# Binder substitutions against a tail fiber protein

Target, a tail fiber protein: MAQYDIPLSQVPNQFFTTSLNGVTWAITLETRLNNLYISLSNNNDGDVLLNRICLNRTYLGHGFIFVDIDGNDDPEYTGLGTRYLLIWTDEI

Starting minibinder: QALSPAQERALRRLRDFFRELGFSESTVESLVNLLREVRKGDPPRAKVTKVDLSGMSPEEREAAKRALQQ

Modelled complex:
């Protein structure tokens, strides 16, 4: 039973990898016209999610969730990691 | 250390949301506690490997992304 905060940088665009339960995930966040978009891929399945808009209280599948811990607004890059969090849980 | 009323309302909405997703109560509480630990500055964090894609063509970015998934 594990849950993690996925540390995000406060920048408009970022790409990183992380290993979760032995699966390597590649995660892309991109800002377009004041909206944040996420893509998820892994080494088993390839692209799982492409260019999905990030919204507060959104389950992205595969244990990934975006949340606003201070209010009820959709994520944008200046609040990433402090207010707008990408979190993960092993209970799918 | 005390949450503002707005922060308390946000956590209550998130707890309800996690329940609506069908997570066990232990998972719901662990997620809520994770969010409280973020405010204290020391949550359980996934280990990430950041990659700078600036200056890359679209083809170079895709190649780099595929290589890192190996």
């Amino acid at each position: 039973m594990a849950q993690y905060d996925i540390p995000l940088s406060q920048v408009p665009n970022q790409f990183f990898t992380t290993s979760l339960n032995g699966v390597t995930w590649a995660i892309t966040l991109e800002t377009r016209l004041n909206n944040l978009y996420i893509s998820l891929s892994n080494n088993n399945d390839g692209d799982v999610l492409l260019n999905r808009i990030c919204l507060n209280r959104t389950y992205l599948g595969h244990g990934f969730i975006f949340v606003d811990i201070d209010g009820n607004d959709d994520p944008e890059y200046t609040g990433l990691g402090t207010r707008y969090l990408l979190i993960w849980t092993d209970e799918i | 250390q005390a949450l503002s009323p707005a922060q308390e309302r946000a956590l209550r909405r998130l707890r309800d949301f996690f329940r609506e997703l069908g997570f066990s109560e232990s998972t719901v509480e662990s997620l809520v506690n994770l969010l409280r630990e973020v405010r204290k500055g020391d949550p359980p964090r996934a280990k990430v490997t950041k990659v700078d894609l600036s200056g890359m063509s679209p083809e170079e970015r895709e190649a780099a992304k595929r290589a890192l998934q190996q």

All structures and effects on binding here come from a prediction model and are presumably reasonable guesses, but none has been measured.

## Trial 1: Q69A

What happens when Q69, in the binder's third helix, becomes alanine?

The design is about as likely to bind, by the model. Glutamine touches the target's A26 and hydrogen-bonds to its S41. Alanine gives up both, while a backbone hydrogen bond forms with target N43. The glutamine contacts appear dispensable, and the starting design remains the running best.

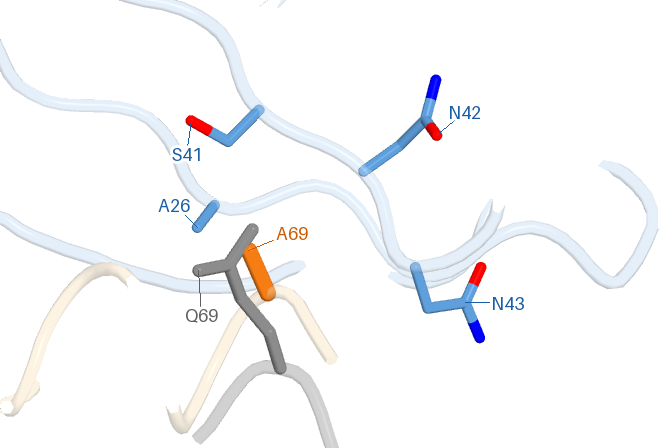
Q69A is shown near target A26, S41, N42 and N43, with the old side chain gray, the new one orange and the target's residues blue. Throughout, dashed lines are the polar contacts of just the one model drawn; some don't hold up in repeat predictions, and the text doesn't count them.

## Trial 2: K65E

How does the design respond to reversing a charge in the same helix with K65E?

There is no clear predicted change, so K65 stays. Both side chains rest against the target's F15, which suggests that their nonpolar stems matter more than their charged tips. A new salt bridge between binder R61 and target E30 brings no net benefit.

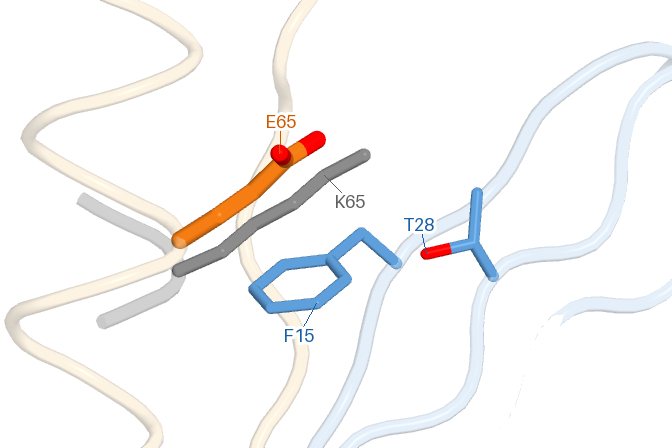
K65E is shown with target F15 and T28.

## Trial 3: L68I

Does the branching of a third-helix side chain matter, as tested by L68I?

The two designs are level by the score. Isoleucine keeps leucine's contact with the target's F15 and also reaches its T17. Either hydrophobic shape seems able to cover the ring, and L68 is retained.

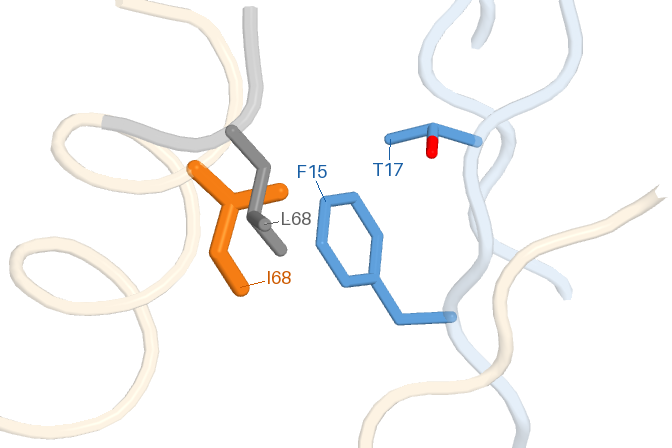
L68I is shown beside target F15 and T17.

## Trial 4: A10E+T27F+P44E

What comes of A10E+T27F+P44E, in the binder's first helix, second helix and the loop that follows?

The combination is a predicted loss and is dropped. Binder E10 loses alanine's contact with target G71 and sits against the acidic D70, while binder Q7 loses its hydrogen bond to D70. Charge repulsion is a plausible cause. Binder F27 reaches target M1 and D90 but cannot hydrogen-bond to E91 as threonine does, and binder E44 preserves proline's contacts with target Y4 and D5. No single substitution can be blamed.

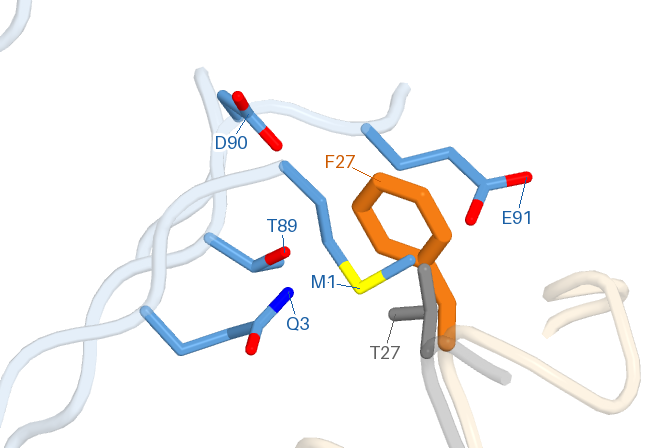
T27F is shown among target M1, Q3, T89, D90 and E91.

## Trial 5: A10K+F23Y+T27N

How does A10K+F23Y+T27N fare, spanning the binder's first two helices and the loop between them?

This variant is less likely to bind, by the model, and is set aside. Binder K10 hydrogen-bonds to the backbone of target D70, Y23 adds target I92 to phenylalanine's contacts, and N27 trades target E91 for M1 and a hydrogen bond to Q3. Binder Q7 again lets go of D70. Since both charges at position 10 accompany that release, size may matter there, although neither is tested alone.

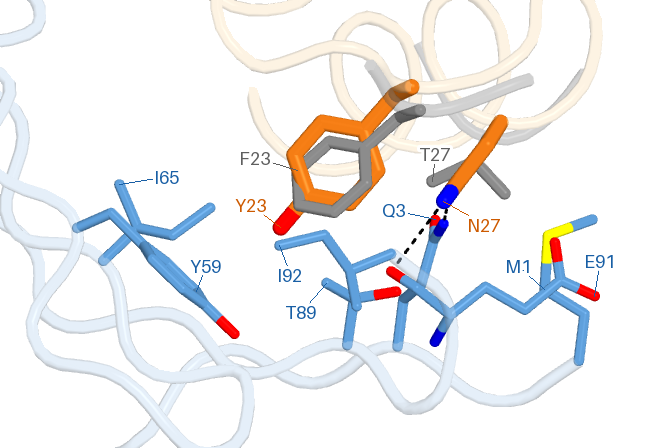
F23Y+T27N is shown with target M1, Q3, I65, T89, E91 and I92.

## Trial 6: F17S

What if F17S replaces an aromatic ring in the binder's first helix with a small polar group?

The predicted effect is neutral, and F17 stays. Phenylalanine lies against the target's R57 and T58, whereas serine touches R57 and hydrogen-bonds to it. That bond may offset the lost surface. Elsewhere, contacts shift in both directions, including the loss of the hydrogen bonds from binder S24 to target E91.

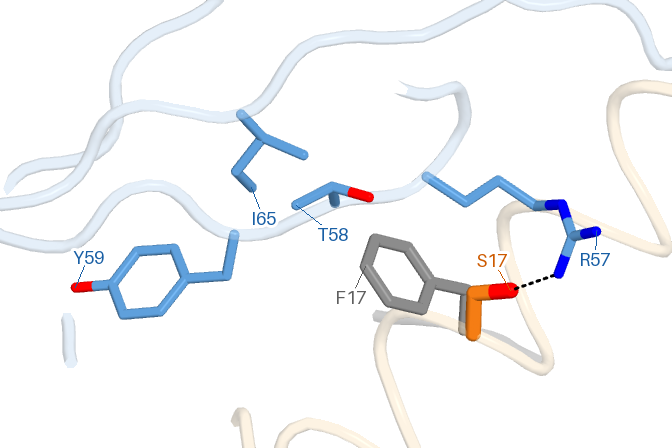
F17S is shown near target R57, T58, Y59 and I65.

## Trial 7: S54T

What does an added methyl group do in S54T, in the loop after the binder's strand?

It gives a predicted gain, and the variant becomes the running best. Serine has no lasting contact with the target, but threonine nestles against target P12 and hydrogen-bonds to the backbone of N13. Binder D52 now touches target V11, and binder L53 forms a backbone hydrogen bond with N13. Threonine's branched side chain favors extended backbones, so it probably helps lengthen the pairing between the binder's and target's strands.

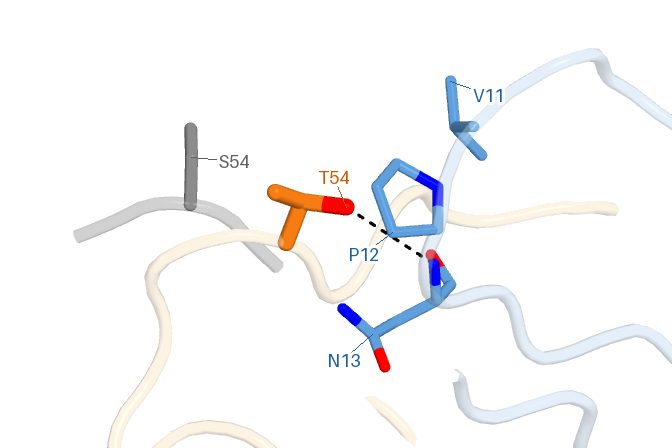
S54T is shown with target V11, P12 and N13, with the old binder laid onto the new pose.

## Trial 8: R45K

Can lysine stand in for arginine with R45K, in the loop leading into the binder's strand?

The result is a large predicted loss, so R45 stays. Arginine forms a salt bridge with the target's D5, while lysine only grazes Y4, D5 and P7. The recently gained contacts of binder D52, L53 and T54 also disappear. Arginine's longer reach and flat, branched tip may secure this whole segment in a way that positive charge alone cannot.

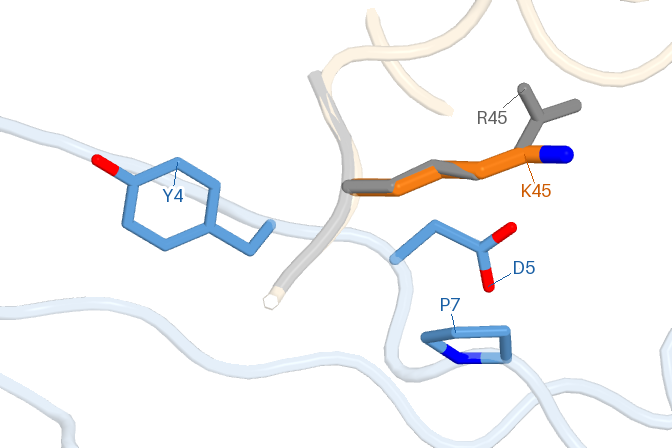
R45K is shown beside target Y4, D5 and P7.

## Trial 9: R13D+L14N+K50R

What follows from R13D+L14N+K50R, which alters the binder's first helix and its strand?

The variant is superior by the score and takes over as the running best. Binder D13 gives up arginine's contacts with target G71 and N72, but places a negative charge beside target R57, where two positive charges had been close. Binder N14 loses leucine's contact with target I69 and hydrogen-bonds to R57 and the backbone of D68. Binder R50 keeps lysine's contacts with target P7, S9 and F16, adding L8 and a hydrogen bond to Q14. Better charge matching and hydrogen bonding probably contribute, but the credit belongs to the set.

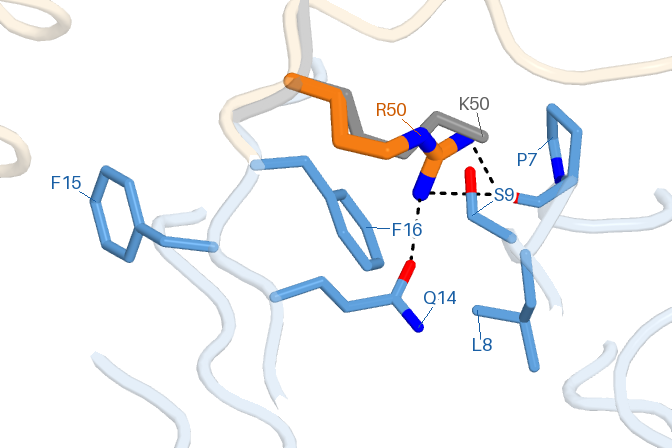
K50R is shown with target P7, L8, S9, Q14, F15 and F16.

## Trial 10: K47T

What is the effect of K47T, just before the binder's strand?

The model finds binding about equally likely, and K47 is kept. Lysine and threonine both hydrogen-bond to the target's T18 through the binder's backbone, so the side chain seems to have little to do.

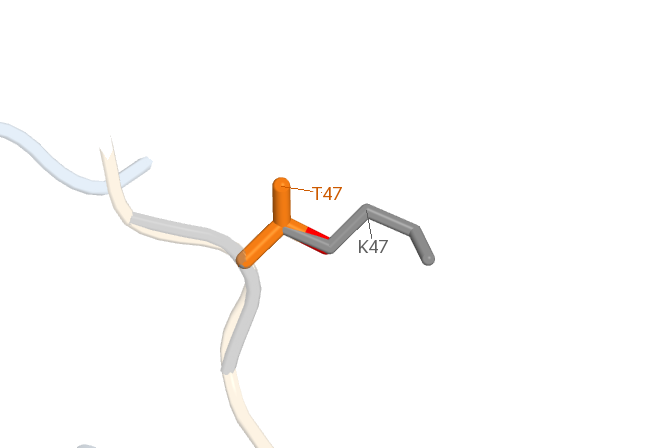
K47T is shown with no target residue close enough to be drawn.

## Trial 11: R61T

How much does R61T, in the binder's third helix, change the picture?

By the score, it is a near tie, which leaves R61 in place. Arginine touches the target's N13 and forms a salt bridge with its E30, while threonine makes no persistent contact. As in trial 2, this salt bridge appears to be worth little.

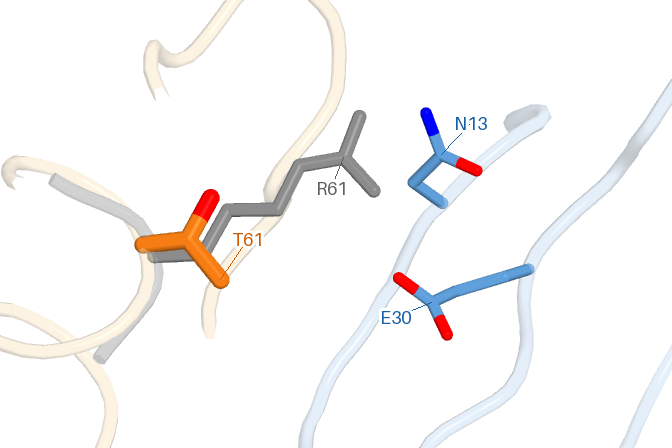
R61T is shown near target N13 and E30.

## Trial 12: Q7M+L53Q+R61H

Where does Q7M+L53Q+R61H lead, changing the binder's first helix, the loop after its strand and its third helix?

The design is far less likely to bind, by the model, and is discarded. Binder M7 loses glutamine's hydrogen bond to target D70, and H61 loses arginine's salt bridge with target E30. Leucine at binder position 53 covers target N13, Q14 and F15, but glutamine only brushes the latter two and loses the backbone bond to N13. Binder D52 and T54 also slip away from target V11 and P12. Because R61T is tolerated, positions 53 and 7 are the likelier causes, though neither is isolated.

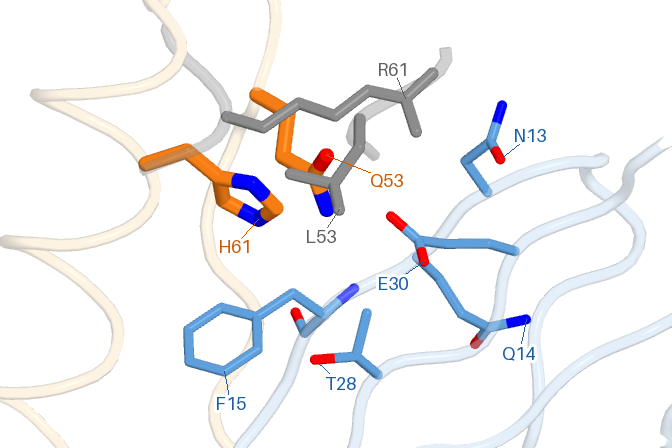
L53Q+R61H is shown with target N13, Q14, F15, T28 and E30.

## Trial 13: L34F+R45K+L53F

What happens with L34F+R45K+L53F, in the binder's second helix and the loops flanking its strand?

This set is far inferior by the score and is not carried forward. Binder F34 keeps leucine's contacts with target Q3, Y4 and I87 and adds D5. Binder K45 touches D5 without a salt bridge, and F53 retains only target F15, losing the backbone bond to N13. R45K alone causes a large predicted loss in trial 8 and could account for this one, so the phenylalanines cannot be judged separately.

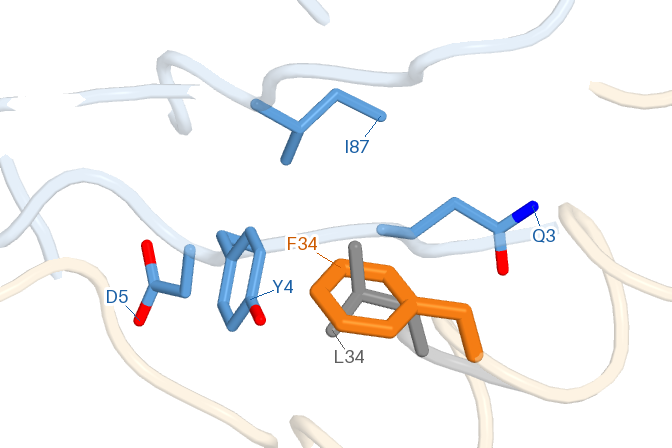
L34F is shown against target Q3, Y4, D5 and I87.

## Trial 14: K47V

What does a hydrophobic side chain do before the binder's strand, with K47V?

It produces neither a predicted gain nor a loss, and K47 remains. The backbone hydrogen bond to target T18 persists. Charged, polar and nonpolar residues fare alike here, as expected for a main-chain contact.

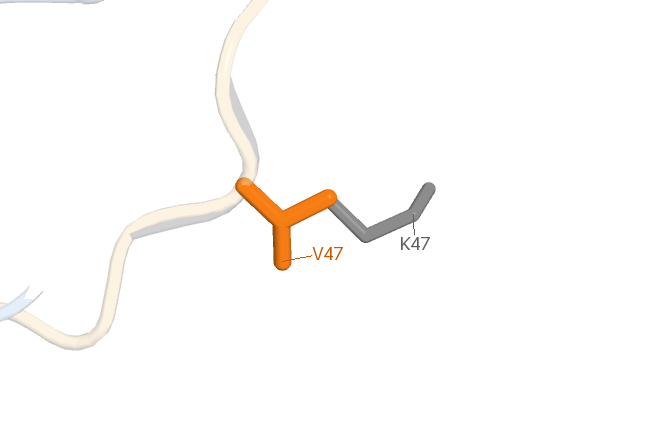
K47V is shown with no target residue near enough to appear.

## Trial 15: N14Y+R50M+Q69W

How does N14Y+R50M+Q69W perform, across the binder's first helix, strand and third helix?

It brings a predicted loss, and the running best stands. Binder Y14 keeps the hydrogen bond to the backbone of target D68 but loses the one to R57. Binder M50 still touches target Q14 and F16, but cannot supply arginine's hydrogen bonds to P7, S9 and Q14. Binder W69 leaves target F15 and spreads over a broad patch including T17, W25 and N43, while binder Q7 releases target D70. The added surface apparently fails to repay the lost polar contacts.

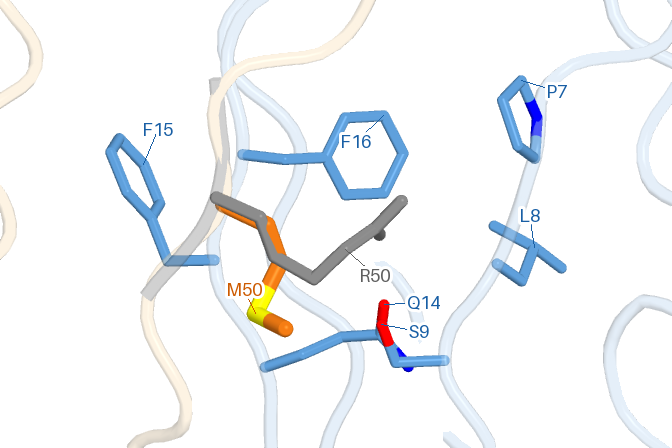
R50M is shown with target P7, L8, S9, Q14, F15 and F16.

## Trial 16: T27I

What does T27I do by replacing a hydroxyl with hydrocarbon in the binder's second helix?

The score is essentially unchanged, so T27 is kept. Isoleucine touches target M1 instead of hydrogen-bonding to E91, and binder S24 also loses its bonds to E91. These bonds seem dispensable, making their loss at position 27 an unlikely sole explanation for trials 4 and 5.

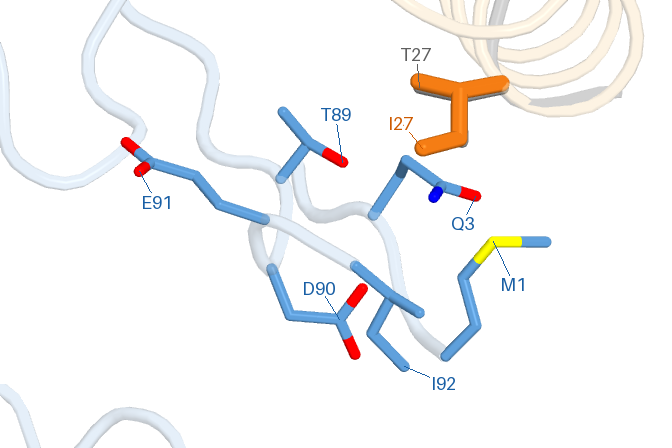
T27I is shown among target M1, Q3, T89, D90, E91 and I92.

## The final design

The best design overall comes from trial 9 and carries R13D+L14N+K50R+S54T. It has a confidently modelled interface and is far superior to the start by the score.

Final minibinder: QALSPAQERALRDNRDFFRELGFSESTVESLVNLLREVRKGDPPRAKVTRVDLTGMSPEEREAAKRALQQ

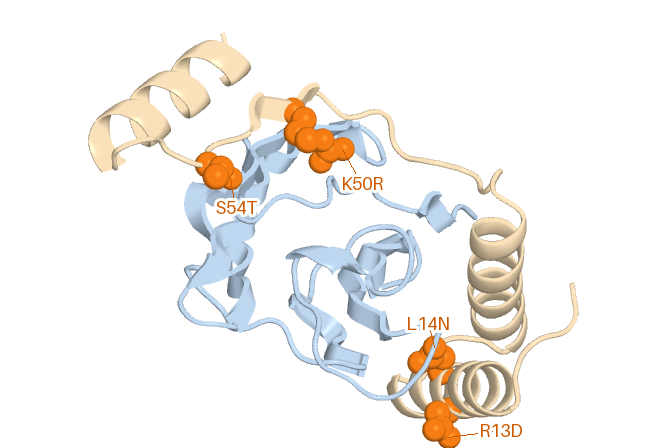
The whole final complex is shown with the target pale blue, the binder pale orange and the side chains that differ from the start as orange spheres.

## What the target wants

The predictions favor a binder strand that pairs with the target's N13 to T17 stretch and is secured at both ends. Before the strand, binder position 45 calls for arginine to reach target D5. After it, threonine is preferred to serine at position 54, beside target P12 and N13. Leucine at 53 and a hydrogen-bonding arginine at 50 are also favored, on evidence from combined substitutions.

On the helical side, the predictions favor aspartate at binder position 13 and asparagine at 14, facing target R57, though only as part of a set. Binder F18, L35 and V38 cover a hydrophobic patch formed by target I65, V67, I69, L85 and I87, but are never varied. Binder positions 17, 27, 47, 61, 65, 68 and 69 tolerate the single substitutions tried.

The clearest thing to avoid is lysine at binder position 45. The predictions also caution against combinations that put long charged side chains at position 10, release Q7 from target D70, loosen the strand's far end or trade the hydrogen bonds at 14 and 50 for bulk.